Biochemist: The target is a MoaD/ThiS family protein from Eubacteriales, possibly a single domain of it. The binder is an antibody Fv.

Target sequence: MALIRFLAPFNKITKVDSLQLDVKSIREMAGELVNIFGKEMDVILNKEGELSPGIVILVNRRNAHTLKGADTVLQEDSEVIIVPYIYGG

Starting Fv: VH: QVQLVQSGSELKKPGASVKVSCKASGYTFDNDIINWVRQAPGQGLEWMGWINIGIGFPTYAQGFTGRFVFSLDTSVSTAYLQISSLKAEDTAVYYCARDDDGDGEDDYFPFYMDVWGQGTTVTVSS VL: DIQMTQSPSTLSASVGDRVTITCRASQSIYSRLAWYQQKPGKAPKLLIYKASNLASGVPSRFSGSGSGTEFTLTISSLQPDDFATYYCQQDRILGDTFGQGTKLEIK

Predicted starting complex, target first:
């Protein structure tokens, strides 16, 4: 199952720092997080079903926006980190 | 040619600080992972953590969450390791290393360091 | 916390020998394991990634196998250039990332 890690403030919504999910994409993960934790988690995708620009998701330490966004594939050994904001440069 | 070139060796006294640089060339310094790895004299490799270059997000291994700071200057394609309040036990070779970006397919797994800097020896002695 | 245990710590062998080095994880890391070779005064060199994939430019006498908690690096016919220290590495779980190393020495 993919390992999902929540940083603040998301770990305050979920009440856990991590969760394992059997999901095959960021899109599927976003759907399951809403199913488990409610609509406070529906910020990951926008209305068009694309990865929200204000959310940073690291799949195996890489920014999903530079991969396939919401269609980024997750594998059984994938690590996903949900980060509330961007930066540095 | 892809390279990571580190700054030169440093001799320091306890309590001082050091900043090791790691300059990338031959590829775009925009969304890779830079790892930092320590090797004390006669000892094995010790992973210190990583920094995501695109977002500047550092993660530190347990034991490296205090005096160790990873940072970037993307304008000169350079990652930095700063160690403050140096102790004798900080004497080591410090390596930077880039994660490979995988095989380019949907099963991307960037967990192996394919390009290494030459190492920077930091010696802390009174 | 994950623990990575590499064995043996030191291995003496002769040119032409078949050599096997083992790496054990205290928890499943699936196939998220790499092998590195290091010679004195040099940076480590990637040999194997994803447990069994040969890195570019690495001789075919090197092979890796395993998944889950137990992994092996095999050198099918040892050459003079292969005397070095070998490290396994995982990054699936926080804790020990590298094994302690195996020094491969000439007999």
């Amino acid at each position: 199952m993919a390992l999902i890690r929540f940083l603040a403030p998301f770990n305050k919504i979920t009440k856990v720092d991590s969760l394992q999910l059997d999901v095959k994409s960021i899109r599927e993960m976003a759907g399951e997080l809403v199913n488990i934790f409610g609509k406070e988690m529906d910020v990951i995708l926008n209305k068009e079903g694309e990865l929200s620009p204000g959310i940073v998701i690291l799949v195996n330490r890489r920014n999903a926006h530079t991969l396939k966004g919401a269609d980024t594939v997750l594998q059984e050994d994938s690590e996903v980190i949900i980060v509330p904001y961007i930066y540095g440069g | 040619q892809v390279q990571l070139v580190q700054s030169g060796s440093e001799l320091k006294k306890p309590g001082a600080s050091v900043k090791v640089s790691c300059k990338a060339s031959g590829y775009t310094f925009d969304n890779d992972i830079i790892n930092w790895v320590r090797q004390a004299p006669g000892q094995g490799l010790e992973w210190m953590g990583w920094i995501n270059i695109g977002i500047g997000f550092p993660t530190y291994a347990q034991g490296f969450t205090g005096r160790f700071v990873f940072s970037l200057d993307t304008s000169v394609s350079t990652a930095y390791l700063q160690i403050s309040s140096l102790k004798a036990e900080d004497t080591a070779v410090y390596y930077c290393a880039r994660d490979d970006d995988g095989d380019g397919e949907d099963d991307y797994f960037p967990f192996y360091m394919d390009v290494w800097g030459q190492g920077t020896t930091v010696t802390v002695s009174s | 916390d994950i623990q990575m245990t590499q064995s043996p710590s030191t291995l003496s062998a002769s040119v032409g020998d078949r050599v096997t080095i083992t790496c054990r994880a205290s928890q499943s890391i699936y196939s998220r394991l790499a092998w590195y070779q290091q010679k004195p005064g040099k940076a480590p060199k990637l040999l194997i990634y994803k447990a069994s994939n040969l890195a570019s430019g690495v001789p075919s006498r090197f092979s890796g196998s395993g998944s889950g908690t137990e992994f092996t690096l095999t050198i099918s016919s040892l050459q003079p250039d292969d005397f070095a220290t070998y490290y396994c590495q995982q990054d699936r779980i926080l804790g020990d990332t590298f094994g302690q190393g195996t020094k491969l020495e000439i007999k």

Where is the site?

Structural biologist: It spans strands carrying Arg5, Leu58 and Glu79, and loops carrying Arg61, Arg62 and Asp77. Target residues have no prefix, H: and L: mark the heavy and light chains, and numbering is sequential along each. All structures and outcomes here are computed, not measured.

Biochemist: Each round alters the best design so far, the parent. What comes of H:phenylalanine 109 to tyrosine in CDR-H3, with L:leucine 94 to threonine in CDR-L3?

Structural biologist: A predicted gain, and both are kept. H:Phe109 only grazes Asn60, whereas the tyrosine packs on Leu67. L:Leu94 brushes Arg5, while threonine hydrogen-bonds to Arg61 and Glu79, and through its backbone to Arg5 and Glu79. A small polar residue plausibly suits that charged patch, though either change could be responsible.

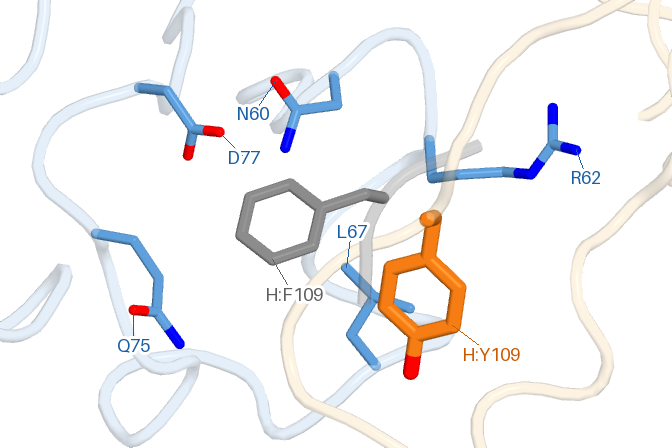
H:phenylalanine 109 to tyrosine near Asn60, Arg62 and Leu67, with old side chain gray, new orange and target residues blue. Dashes in these pictures mark polar contacts in a single prediction; the text counts only contacts that most of the models share.

Biochemist: And L:threonine 94 to tryptophan?

Structural biologist: Predicted affinity decreases sharply, so threonine stays. No reliable pose emerges. The indole is probably too bulky for the spot where threonine bonds to Arg61 and Glu79.

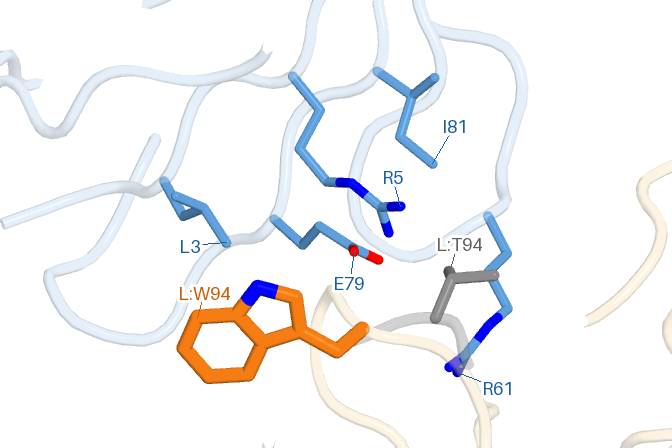
L:threonine 94 to tryptophan, overlaid on the parent's pose near Arg5, Arg61 and Glu79.

Biochemist: What about H:isoleucine 33 to glutamine in CDR-H1, with H:phenylalanine 111 to aspartate in CDR-H3?

Structural biologist: The pair is expected to hurt and is dropped. Both original residues pack on Arg61. Glutamine still does, adding a hydrogen bond to its backbone, and aspartate forms salt bridges with Arg61 and Arg62. Burying polar groups may cost more than these bonds repay.

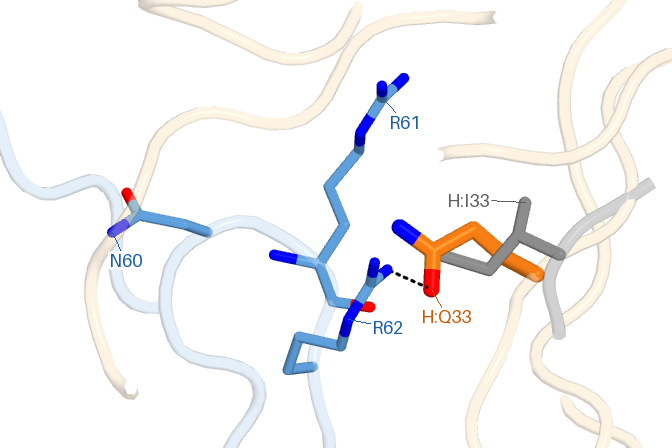
H:isoleucine 33 to glutamine beside Asn60, Arg61 and Arg62.

Biochemist: In CDR-L1, L:arginine 32 to asparagine?

Structural biologist: A predicted loss, so the parent stands. Arginine packs on Asp77, bonds to its backbone and pairs with its charge. Asparagine manages only hydrogen bonding, presumably lacking the reach and charge for the rest.

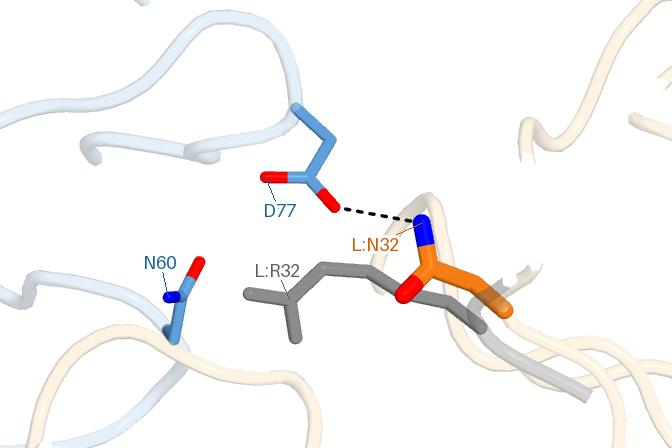
L:arginine 32 to asparagine near Asn60 and Asp77.

Biochemist: Now H:aspartate 100 to proline, H:phenylalanine 111 to serine and L:isoleucine 93 to glutamate together?

Structural biologist: They are predicted to stabilize the complex, and all carry forward. Proline preserves the backbone bond to Arg62 and may stiffen CDR-H3. Serine still packs on Arg61 and adds a hydrogen bond. Glutamate keeps isoleucine's contact with Leu3 while forming a salt bridge with Arg5. Their contributions cannot be separated.

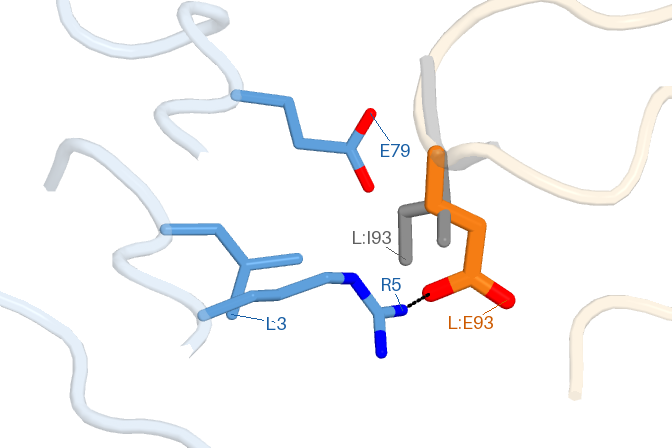
L:isoleucine 93 to glutamate beside Leu3, Arg5 and Glu79.

Biochemist: How does L:arginine 92 to asparagine fare, in CDR-L3?

Structural biologist: It is far less likely to bind, by the model, and is discarded. Arginine lies against Asp77 and bonds to the backbone of Ser78. Asparagine, perhaps too short to do so, leaves the pose uncertain.

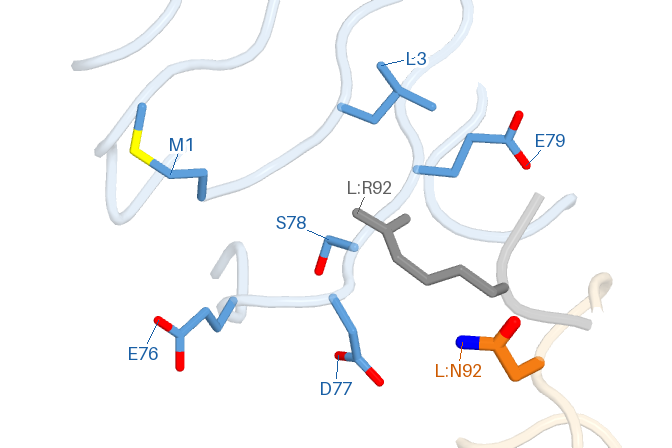
L:arginine 92 to asparagine near Leu3, Asp77 and Ser78.

Biochemist: And H:serine 111 to isoleucine?

Structural biologist: Predicted affinity is essentially unchanged, and serine remains. Isoleucine gives up the hydrogen bond to Arg61 but packs on both Asn60 and Arg61, apparently an even trade.

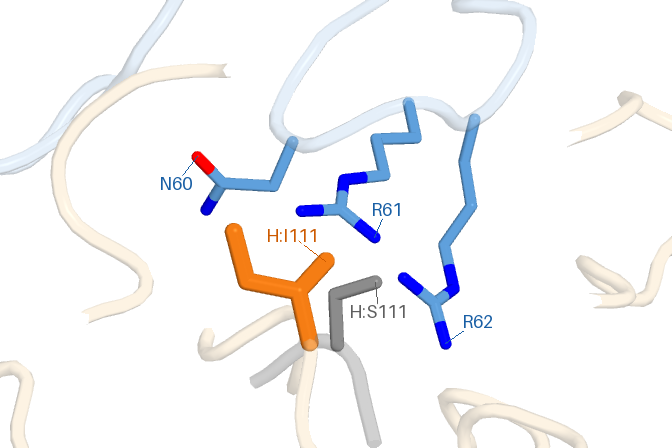
H:serine 111 to isoleucine beside Asn60, Arg61 and Arg62.

Biochemist: What of H:aspartate 101 to leucine, in CDR-H3?

Structural biologist: That is expected to help, and it joins the parent. Aspartate scarcely reaches Arg62, whereas leucine packs on Arg61 and Arg62, probably using their long aliphatic stems. Arg62 also trades its bonds with H:Asp99 and H:Pro100 for bonds to the backbones of H:Gly102 and H:Tyr109.

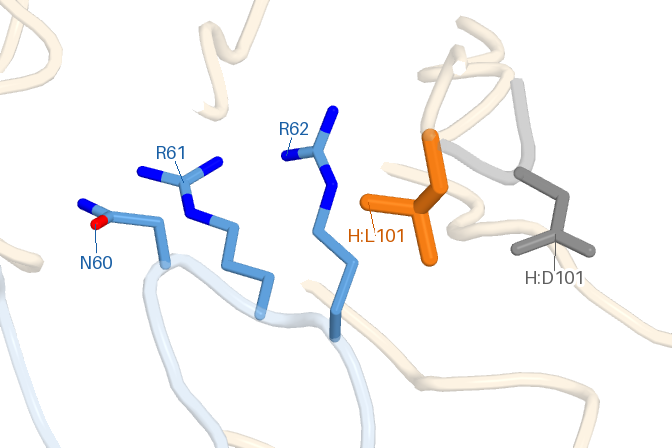
H:aspartate 101 to leucine beside Asn60, Arg61 and Arg62.

Biochemist: Further along that loop, H:tyrosine 108 to lysine?

Structural biologist: A large predicted loss, so it is set aside. Tyrosine only skims Asp77, and lysine makes no lasting contact. Yet the pose shifts, parting H:Leu101 from Arg61 and H:Tyr109 from Val59. The ring may support the loop's shape.

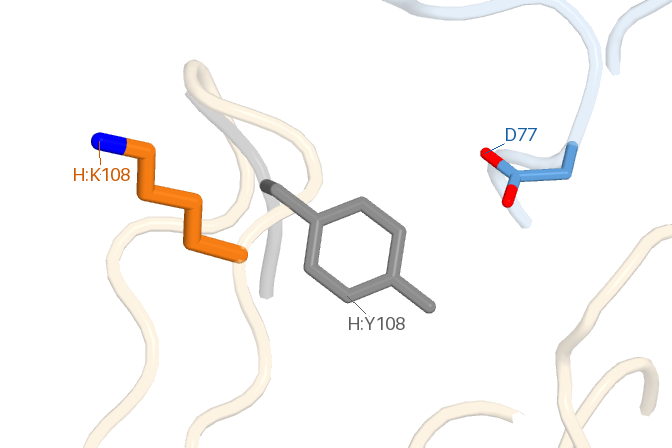
H:tyrosine 108 to lysine near Asp77.

Biochemist: What does L:arginine 92 to asparagine do in the current parent?

Structural biologist: Predicted affinity again falls steeply, and arginine is retained. Here it bonds to the backbones of Met1 and Ser78 while packing on Asp77. With asparagine, the model cannot place the antibody confidently.

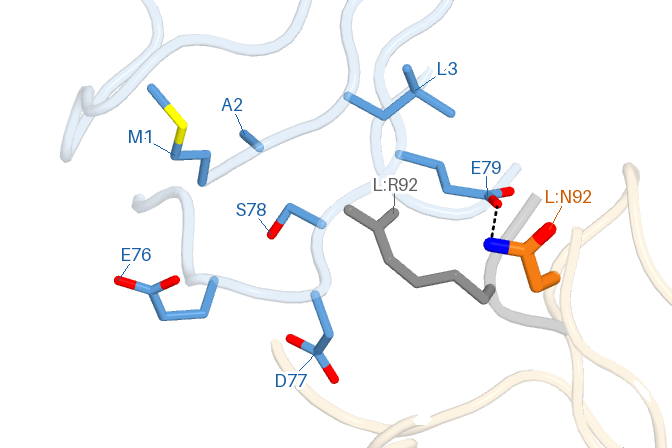
L:arginine 92 to asparagine near Met1, Asp77 and Ser78.

Biochemist: Take H:glycine 102 to arginine, H:tyrosine 109 to threonine and H:serine 111 to arginine together.

Structural biologist: They are predicted to destabilize the complex severely, and none is kept. H:Gly102's backbone bond to Arg62 disappears, as does H:Tyr109's packing across Val59, Asn60, Arg62 and Leu67. Neither replacement holds a contact, and H:Arg111 merely grazes Arg62 where serine rests on Arg61. Lost packing and charge repulsion could both contribute.

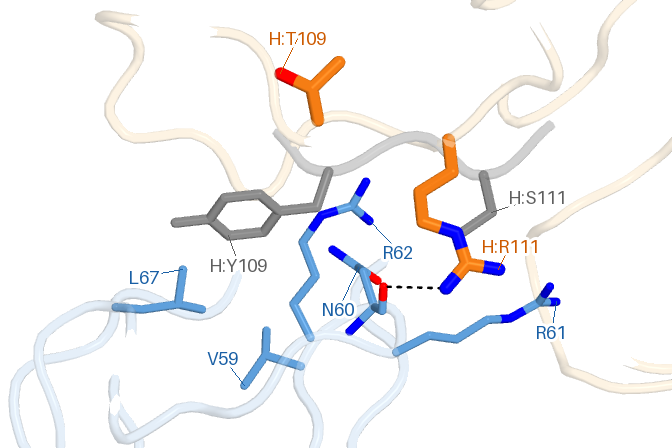
H:tyrosine 109 to threonine and H:serine 111 to arginine near Val59, Arg61, Arg62 and Leu67.

Biochemist: And H:serine 111 to arginine alone?

Structural biologist: It is expected to hurt, though less than the trio, so serine stays. Arginine packs on Asn60 and Arg61 and reaches Glu79 for a salt bridge. But its charge sits close to Arg61's, and H:Leu101 loses its packing on both target arginines, which together likely outweigh that bridge.

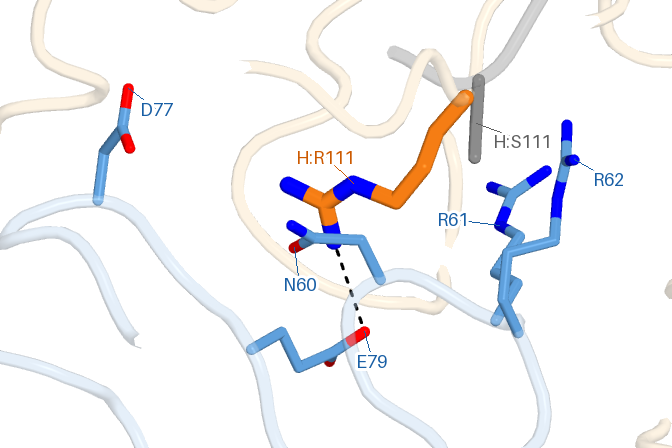
H:serine 111 to arginine near Asn60, Arg61 and Glu79.

Biochemist: What about L:arginine 32 to leucine?

Structural biologist: The variant is much less likely to bind, by the model, and is dropped. It yields no dependable pose. Leucine can offer Asp77 neither a salt bridge nor a side-chain hydrogen bond, which may explain why it fares worse than asparagine does.

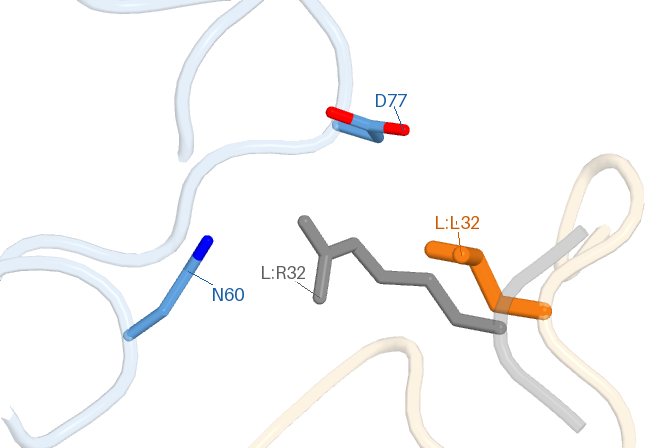
L:arginine 32 to leucine near Asn60 and Asp77.

Biochemist: In CDR-H2, H:glycine 56 to arginine?

Structural biologist: Predicted affinity increases, and the change is adopted. Neither residue touches the target consistently, so the contacts do not explain it.

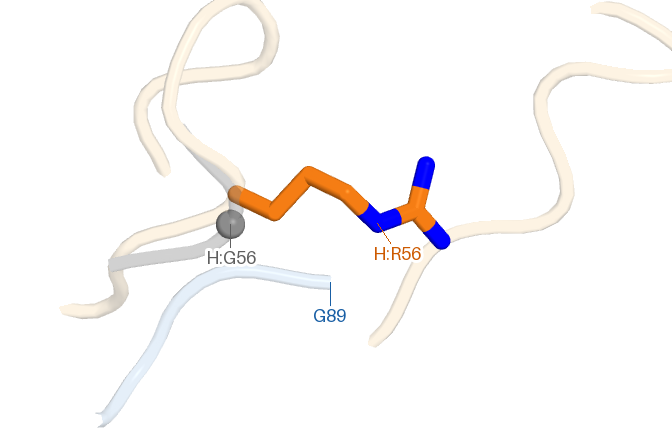
H:glycine 56 to arginine, shown with target Gly89.

Biochemist: And L:aspartate 96 to arginine, in CDR-L3?

Structural biologist: A heavy predicted loss, leaving the parent in place. A salt bridge with Arg61 becomes a meeting of two positive charges, the likely cause. H:Tyr109 also loses its hold on Arg62 and Leu67.

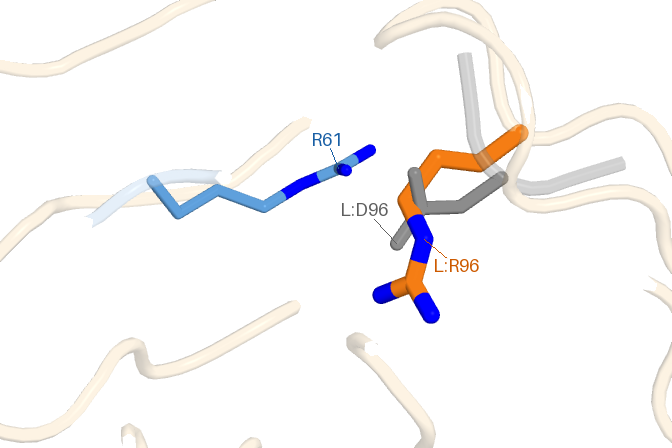
L:aspartate 96 to arginine beside Arg61.

Biochemist: Which design comes out best?

Structural biologist: The one carrying H:Arg56, H:Pro100, H:Leu101, H:Tyr109, H:Ser111, L:Glu93 and L:Thr94. It is predicted to bind far better than the start, with a confidently modelled interface.

Its sequence: VH: QVQLVQSGSELKKPGASVKVSCKASGYTFDNDIINWVRQAPGQGLEWMGWINIGIRFPTYAQGFTGRFVFSLDTSVSTAYLQISSLKAEDTAVYYCARDPLGDGEDDYYPSYMDVWGQGTTVTVSS VL: DIQMTQSPSTLSASVGDRVTITCRASQSIYSRLAWYQQKPGKAPKLLIYKASNLASGVPSRFSGSGSGTEFTLTISSLQPDDFATYYCQQDRETGDTFGQGTKLEIK

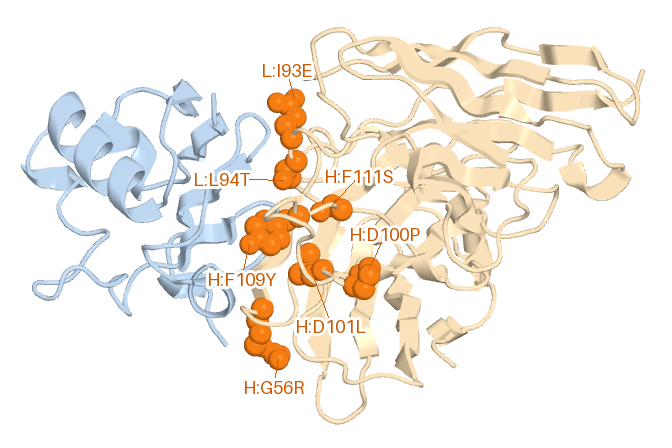
The final complex, with target pale blue, binder pale orange and side chains differing from the start as orange spheres.

Biochemist: So what does this target want?

Structural biologist: The predictions favor surrounding Arg61 with packing from H:Ile33, H:Trp50 and H:Leu101, an uncharged residue at H:111 and an acid at L:96. Arg62 takes backbone bonds from CDR-H3, while H:Tyr109 spreads across Val59 and Leu67, and H:Ile55 and H:Phe57 cover the hydrophobic patch around Leu58 and Val83. Around Asp77, they favor arginines at L:32 and L:92. The best design also meets Arg5 with an acid at L:93 and Glu79 with a small hydroxyl side chain at L:94. They disfavor positive charge beside Arg61, bulk at L:94, shorter neutral replacements for those two light-chain arginines, and lysine in place of H:Tyr108.